# Designing a minibinder for an SHSP domain-containing protein

The target is an SHSP domain-containing protein from Acidobacteriota.

Target sequence: MEQKKGTPASEAAASVERVTEPKATIKIEGQEFELDAALAQEDKTLKVVLQPHFASVENANITREVKEGKLTVTIVKRAQHKGAR

Starting binder sequence: SEEEEEEEEDELLKDTLRILRRIFRRDYPGEPGMIEAIDRIVDVVDNDEDEDLEEDFNTVFFILKRQSSREARFKAFSIRYLYRLYLRRRRRRQ

Predicted complex (target, then binder):
């Protein structure tokens, strides 16, 4: 039986399916693995965890998708160019 | 601003450590030494105390690293990164 400190945890209420599964799927640099969803939901926390292993995460495009309560995070290295032409 | 970036870094340190404590209590209940260490780390950081936490961070790191899962290895090296953030916080407060 799960016991909680009675705090509403859903902060991403923008009509997306809520994350209910404890593990998220991370896709980065052609690899796929699981990470705790609690670490994967915000960019800043996710980058802390991934930065020692994937330096490309610093300037990556991060996309999130939730299906049936499971979070999938796709991280794609951004093409670096300064001039917007 | 630089002051806002420093405050954000401090909040990131607190938030990430709290999340890790919850995860460790869920996933590693058989590692009481790690649970005690992360509890101490979170308590010191949350109360803005200035303590030497090197042994506590090392305890968490080495217990995680001896696990055989890739996920535990990610968290082990994340703990070392968070220790560097903690040291930066201590330097700013001296």

All structures and binding effects described here come from prediction rather than measurement.

## 1. F74→W/Y81→F

In the binder's fourth helix, F74 rests against target F33, H53 and F54, and Y81 against target V48. The candidate comes out behind the starting design in the prediction. W74 also reaches target V49 and L50, and F81 keeps V48, but binder D27, R70 and E71 lose contacts. The bulky indole may displace these neighbors, though the missing hydroxyl could also matter.

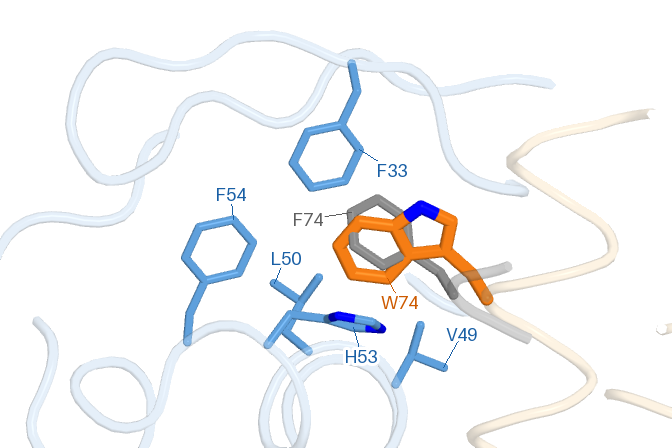
F74→W beside target F33, V49, L50, H53 and F54, with the old side chain gray, the new one orange and the target blue. In every panel, a dashed line is a polar contact in that particular model; some don't hold up in repeat predictions, and the text doesn't count them.

## 2. F74→D

The binder's ring facing target F33, H53 and F54 becomes a carboxylate. Computed binding goes down sharply, and the candidate cannot be placed reliably. Burying a charge in this largely nonpolar patch probably costs too much lost hydration.

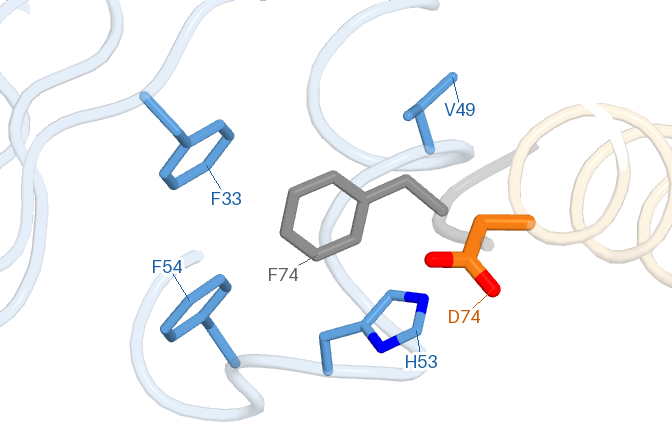
F74→D, overlaid on the parent's pose, with target F33, V49, H53 and F54.

## 3. F74→L

Leucine replaces the same binder ring among the target's aromatic residues. The modelled interaction gets much stronger, and this candidate becomes the parent. L74 keeps target F33 and H53, gives up F54 and gains V49. A smaller, flexible hydrophobic group may settle more easily in these surroundings.

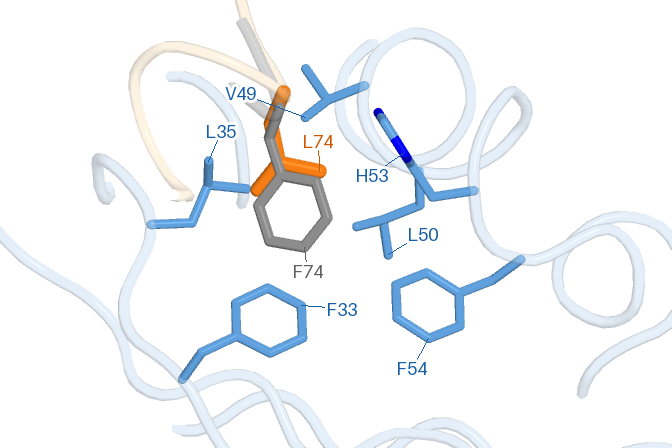
F74→L amid target F33, L35, V49, L50, H53 and F54.

## 4. N58→D/L74→F

Binder N58, in the third helix, has no lasting target contact, while L74 meets target F33, V49 and H53. The calculation strongly disfavors the pair. D58 stays off the interface, and F74 adds target F54. Undoing the previous gain plausibly explains the loss, although the new charge may contribute.

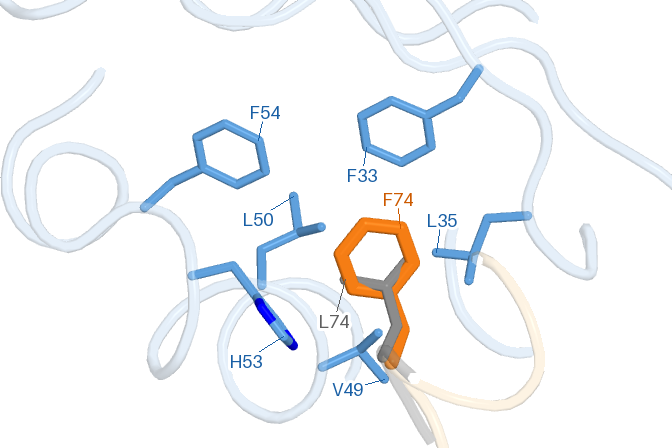
L74→F with target F33, L35, V49, L50, H53 and F54.

## 5. E71→A

In the fourth helix, binder E71 forms a salt bridge with target K23, lies against E34 and sits near the like-charged D36. Its replacement is predicted to be harmful, so the L74 parent stays. A71 only grazes target E34. The bridge and the packing seem to be worth more than any relief from repulsion.

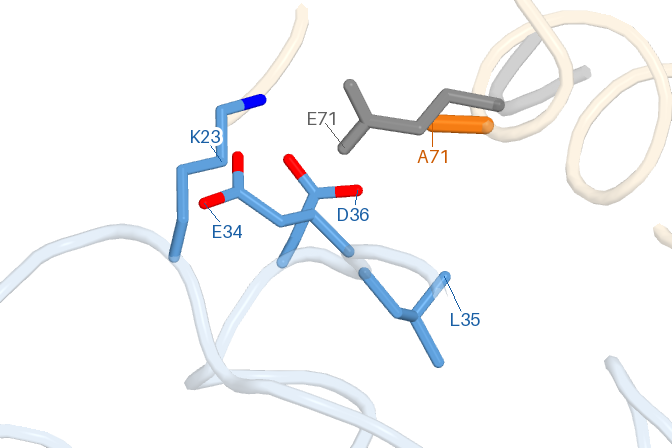
E71→A near target K23, E34, L35 and D36.

## 6. T16→N

Binder T16, in the first helix, brushes the target's helical residues L39, T45 and V48. Computed binding falls steeply. N16 presses more closely on target T45 and V48, while binder L12 loses T45. A polar amide may be poorly accommodated in this mostly nonpolar seam.

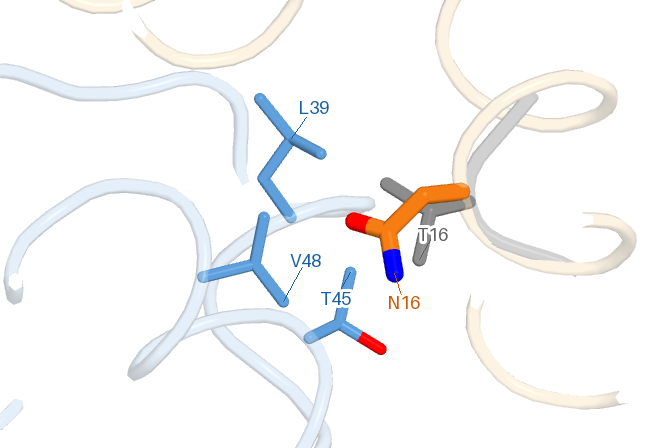
T16→N facing target L39, T45 and V48.

## 7. L74→F/K75→Y

Binder L74 contacts target F33, V49 and H53. Its neighbor K75 pairs with target D36 and touches L39, but lies close to the positive K23. The candidate comes out ahead in the prediction and becomes the parent.

F74 now also reaches target L35, L50 and F54. Y75 lies against target L35 and L39 and hydrogen-bonds to the D36 backbone, while binder L20 slips from L39. Only Y75 distinguishes this sequence from the start, so tyrosine earns the gain over that design. It probably fills nonpolar space, keeps a polar anchor and removes a repulsion.

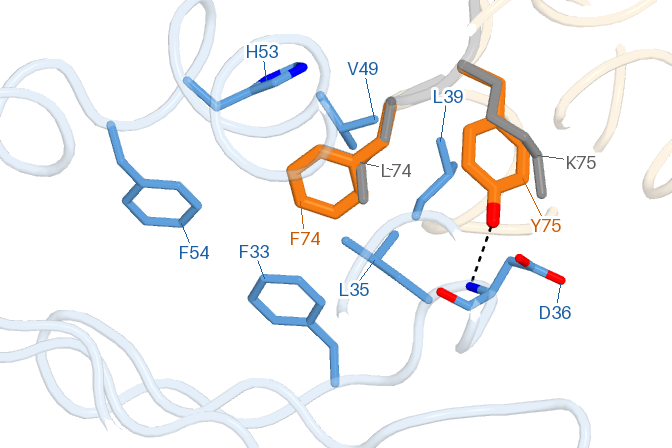
L74→F/K75→Y with target F33, L35, D36, L39, V49, H53 and F54.

## 8. S78→V

Binder S78, a helical turn beyond F74, lightly touches target V48 and V49. The modelled interaction gets much weaker. V78 sits against target V49, and binder F74 and Y81 gain contacts, but E71 loses its packing with target K23 and L35, and F77 loses P52. A branched side chain may wedge the helix out of position.

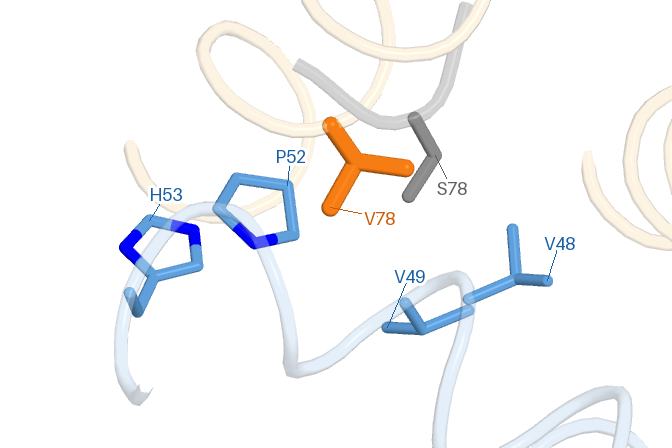
S78→V beside target V48, V49, P52 and H53.

## 9. R70→L/E71→D

Binder R70 hydrogen-bonds to target Q31 and leans on F33, while E71 bridges to target K23 and touches L35. This combination falls far behind in the prediction. L70 keeps F33 without the hydrogen bond, and D71 keeps the salt bridge without the packing. Long polar side chains appear to suit these target strands, though the two effects cannot be separated.

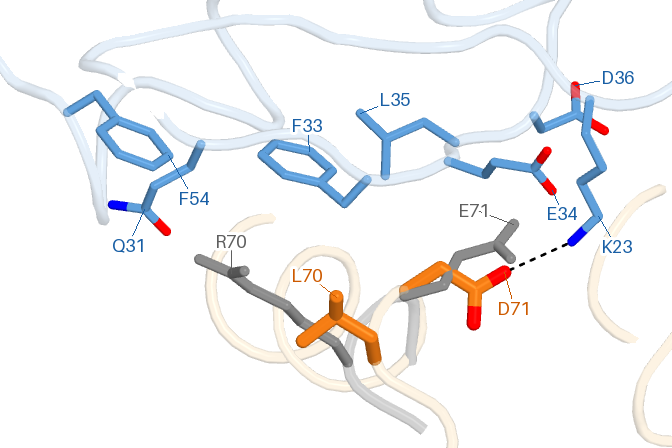
R70→L/E71→D with target K23, Q31, F33, E34, L35, D36 and F54.

## 10. R26→L

Binder R26, in the first helix, forms a salt bridge with target D36 close to the positive K23. Computed binding goes down. L26 finds no steady partner, which suggests that the attraction to D36 outweighs the nearby repulsion.

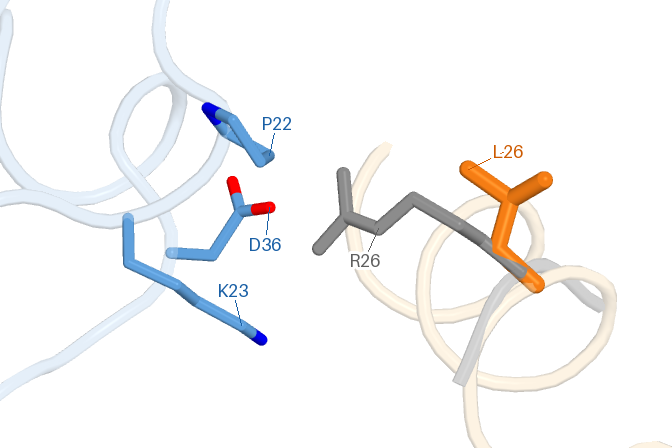
R26→L near target P22, K23 and D36.

## 11. I23→H/Y75→F

Binder I23, in the first helix, contacts target D36 and L39, and Y75 lies against target L35 and L39 while bonding to the D36 backbone. Together the replacements are predicted to be very harmful. H23 retains only D36, and F75 gains target V49 but has no hydroxyl for the hydrogen bond. Either the lost bond or the more polar residue near L39 could be responsible.

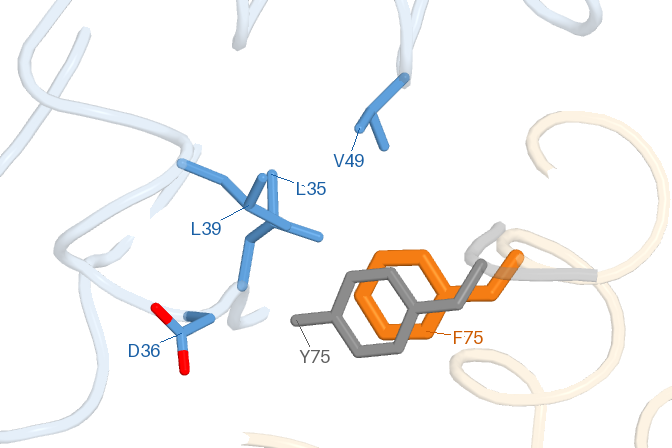
Y75→F among target L35, D36, L39 and V49.

## 12. N47→A

Binder N47 sits in the second helix, away from the target. The replacement is predicted to be harmless but brings no clear gain, and the F74/Y75 parent remains. A47 makes no contact either, consistent with a position that contributes little to recognition.

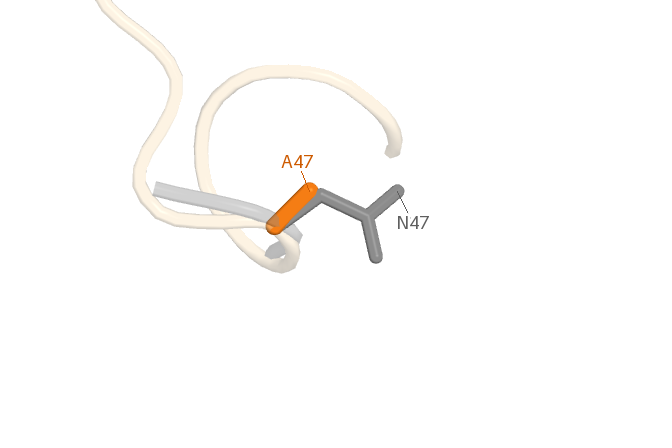
N47→A, with no target residue near enough to draw.

## 13. D27→P/Y81→F

Binder D27, in the first helix, forms a salt bridge with target K23, and Y81 rests on target V48. The pair is heavily disfavored by the calculation. F81 retains V48, but P27 makes no stable contact, and binder E71 no longer packs against K23. Proline removes the charge and may distort the helix, although Y81→F, present in both this candidate and the first, cannot be cleared.

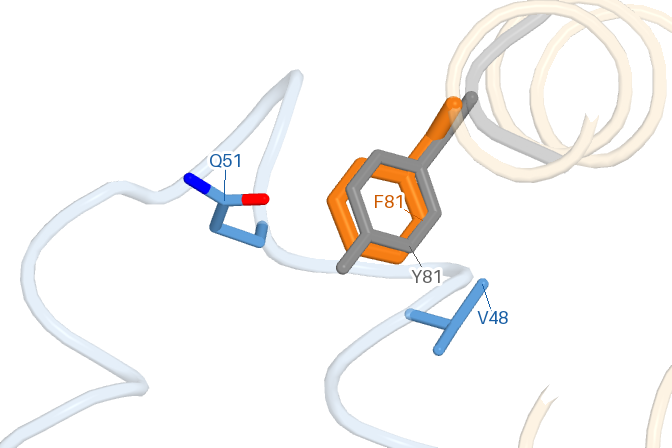
Y81→F beside target V48 and Q51.

## 14. L20→F/S78→G

Binder L20, in the first helix, only skims target L39, as S78 does target V48 and V49. Computed binding goes up, and both replacements pass into the new parent. F20 settles against L39, which binder I23 releases. G78 remains in light contact, and binder L82 gains target V48. The ring may fill a gap while glycine lets the fourth helix approach, but neither is tested alone.

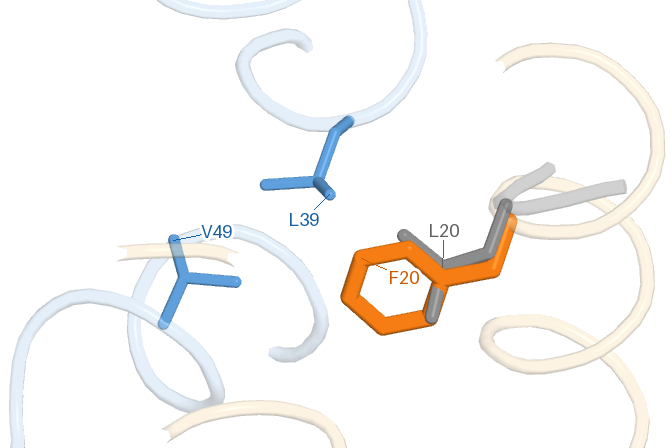
L20→F with target L39 and V49.

## 15. F20→N/L82→A

Binder F20 covers target L39, and L82, in the fourth helix, meets target V48. The modelled interaction gets weaker. Neither N20 nor A82 holds a contact, and binder R26 newly touches target P22. Less nonpolar coverage of the target's helical surface is the likely cost, with each position's share unknown.

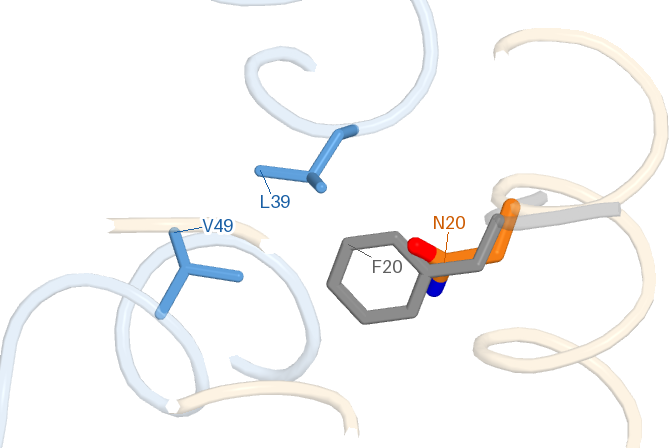
F20→N near target L39 and V49.

## 16. E71→Y/F77→L

Binder E71 bridges to target K23 and touches L35, while F77, in the same helix, lies against the target's loop residues P52 and H53. The candidate comes out far behind in the prediction. L77 keeps both partners, but Y71 makes only glancing contacts, and binder R70, F74 and Y75 lose some packing. The missing salt bridge is a plausible cause, as with E71→A, though L77 may share the blame.

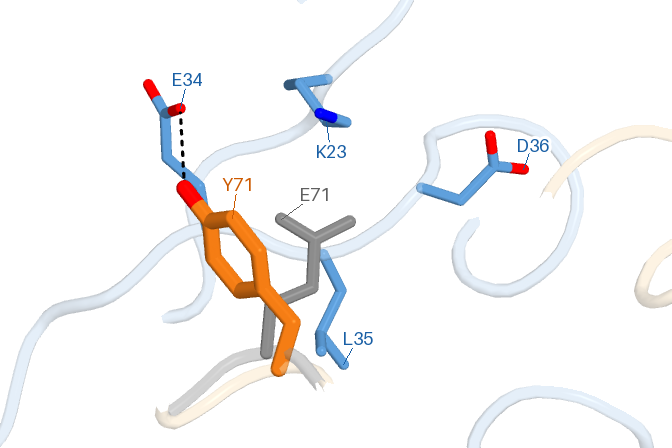
E71→Y with target K23, E34, L35 and D36.

## 17. L12→I

Binder L12, in the first helix, contacts target K44, T45 and V48. Computed binding is essentially unchanged, and the parent is kept. I12 retains only K44, and binder Y75 loses target L39. The contacts do not explain why these losses cost so little.

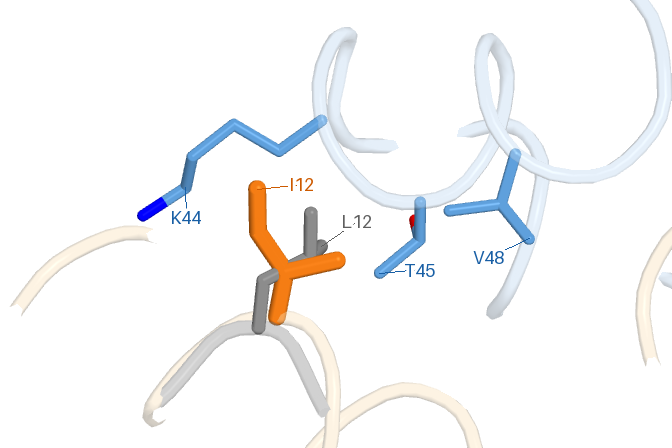
L12→I beside target K44, T45 and V48.

## 18. D27→Y/Y75→H

Binder D27 pairs with target K23, while Y75 covers target L35 and L39 and bonds to the D36 backbone. The calculation disfavors the change. Y27 lies against K23 and hydrogen-bonds to D36, but H75 merely brushes L39, and binder E71 takes over the backbone bond. The new contacts apparently fail to repay the lost salt bridge and packing.

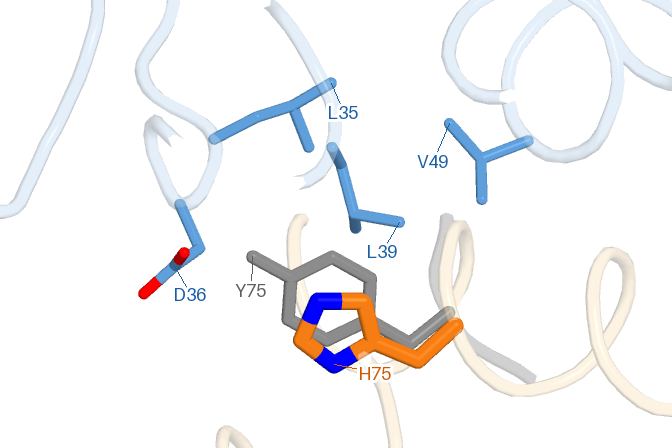
Y75→H with target L35, D36, L39 and V49.

## 19. Y75→T

Binder Y75, with its ring against target L35 and L39 and its bond to the D36 backbone, gives way to threonine. The replacement is predicted to be harmful. T75 only grazes target V49. Binder E71 again picks up the backbone bond and I23 regains L39, but threonine seems too short to fill the space the ring leaves.

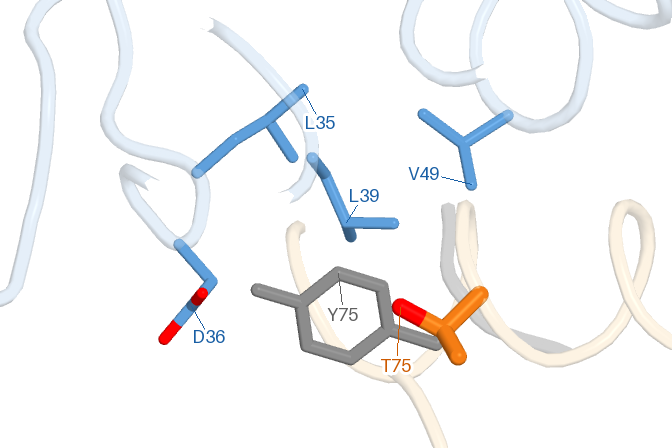
Y75→T near target L35, D36, L39 and V49.

## What the predictions favor

The best design is candidate 14, which carries L20→F/K75→Y/S78→G. It comes out far ahead of the start in the prediction, with a confidently modelled interface.

Final binder sequence: SEEEEEEEEDELLKDTLRIFRRIFRRDYPGEPGMIEAIDRIVDVVDNDEDEDLEEDFNTVFFILKRQSSREARFYAFGIRYLYRLYLRRRRRRQ

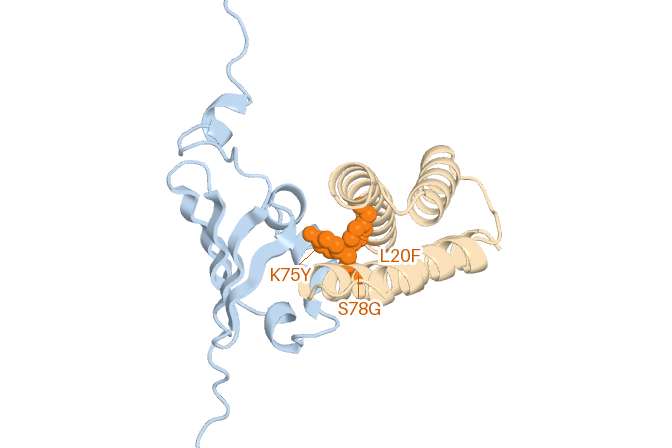
The final complex, with the target pale blue, the binder pale orange and the side chains that differ from the start as orange spheres.

The predictions favor a hydrophobic center supplied by the binder's fourth helix. Position 74 needs a nonpolar side chain for the patch around target F33, V49 and H53: leucine does better alongside K75, but phenylalanine serves well alongside Y75. At 75, tyrosine is preferred, combining packing against target L35 and L39 with a hydrogen bond to the D36 backbone. Binder F77, Y81 and L82 extend the contact over target P52, H53 and V48, and position 78 is best kept small.

From the first helix, binder L12, I19 and F20 cover the target's helical surface, with isoleucine tolerated at 12. Along the target's strands, the calculation favors complementary polar groups: binder R26 opposite target D36, binder D27 and E71 opposite target K23, and binder R70 reaching target Q31.

The changes to avoid are a negative charge at 74, asparagine at 16, valine at 78, a short side chain at 75 and removal of the salt bridges at 26 or 71. Proline at 27 and tryptophan at 74 are also suspect, though each appears only in combination. A closer contact at one position is no guarantee of better predicted binding, especially when its neighbors lose theirs.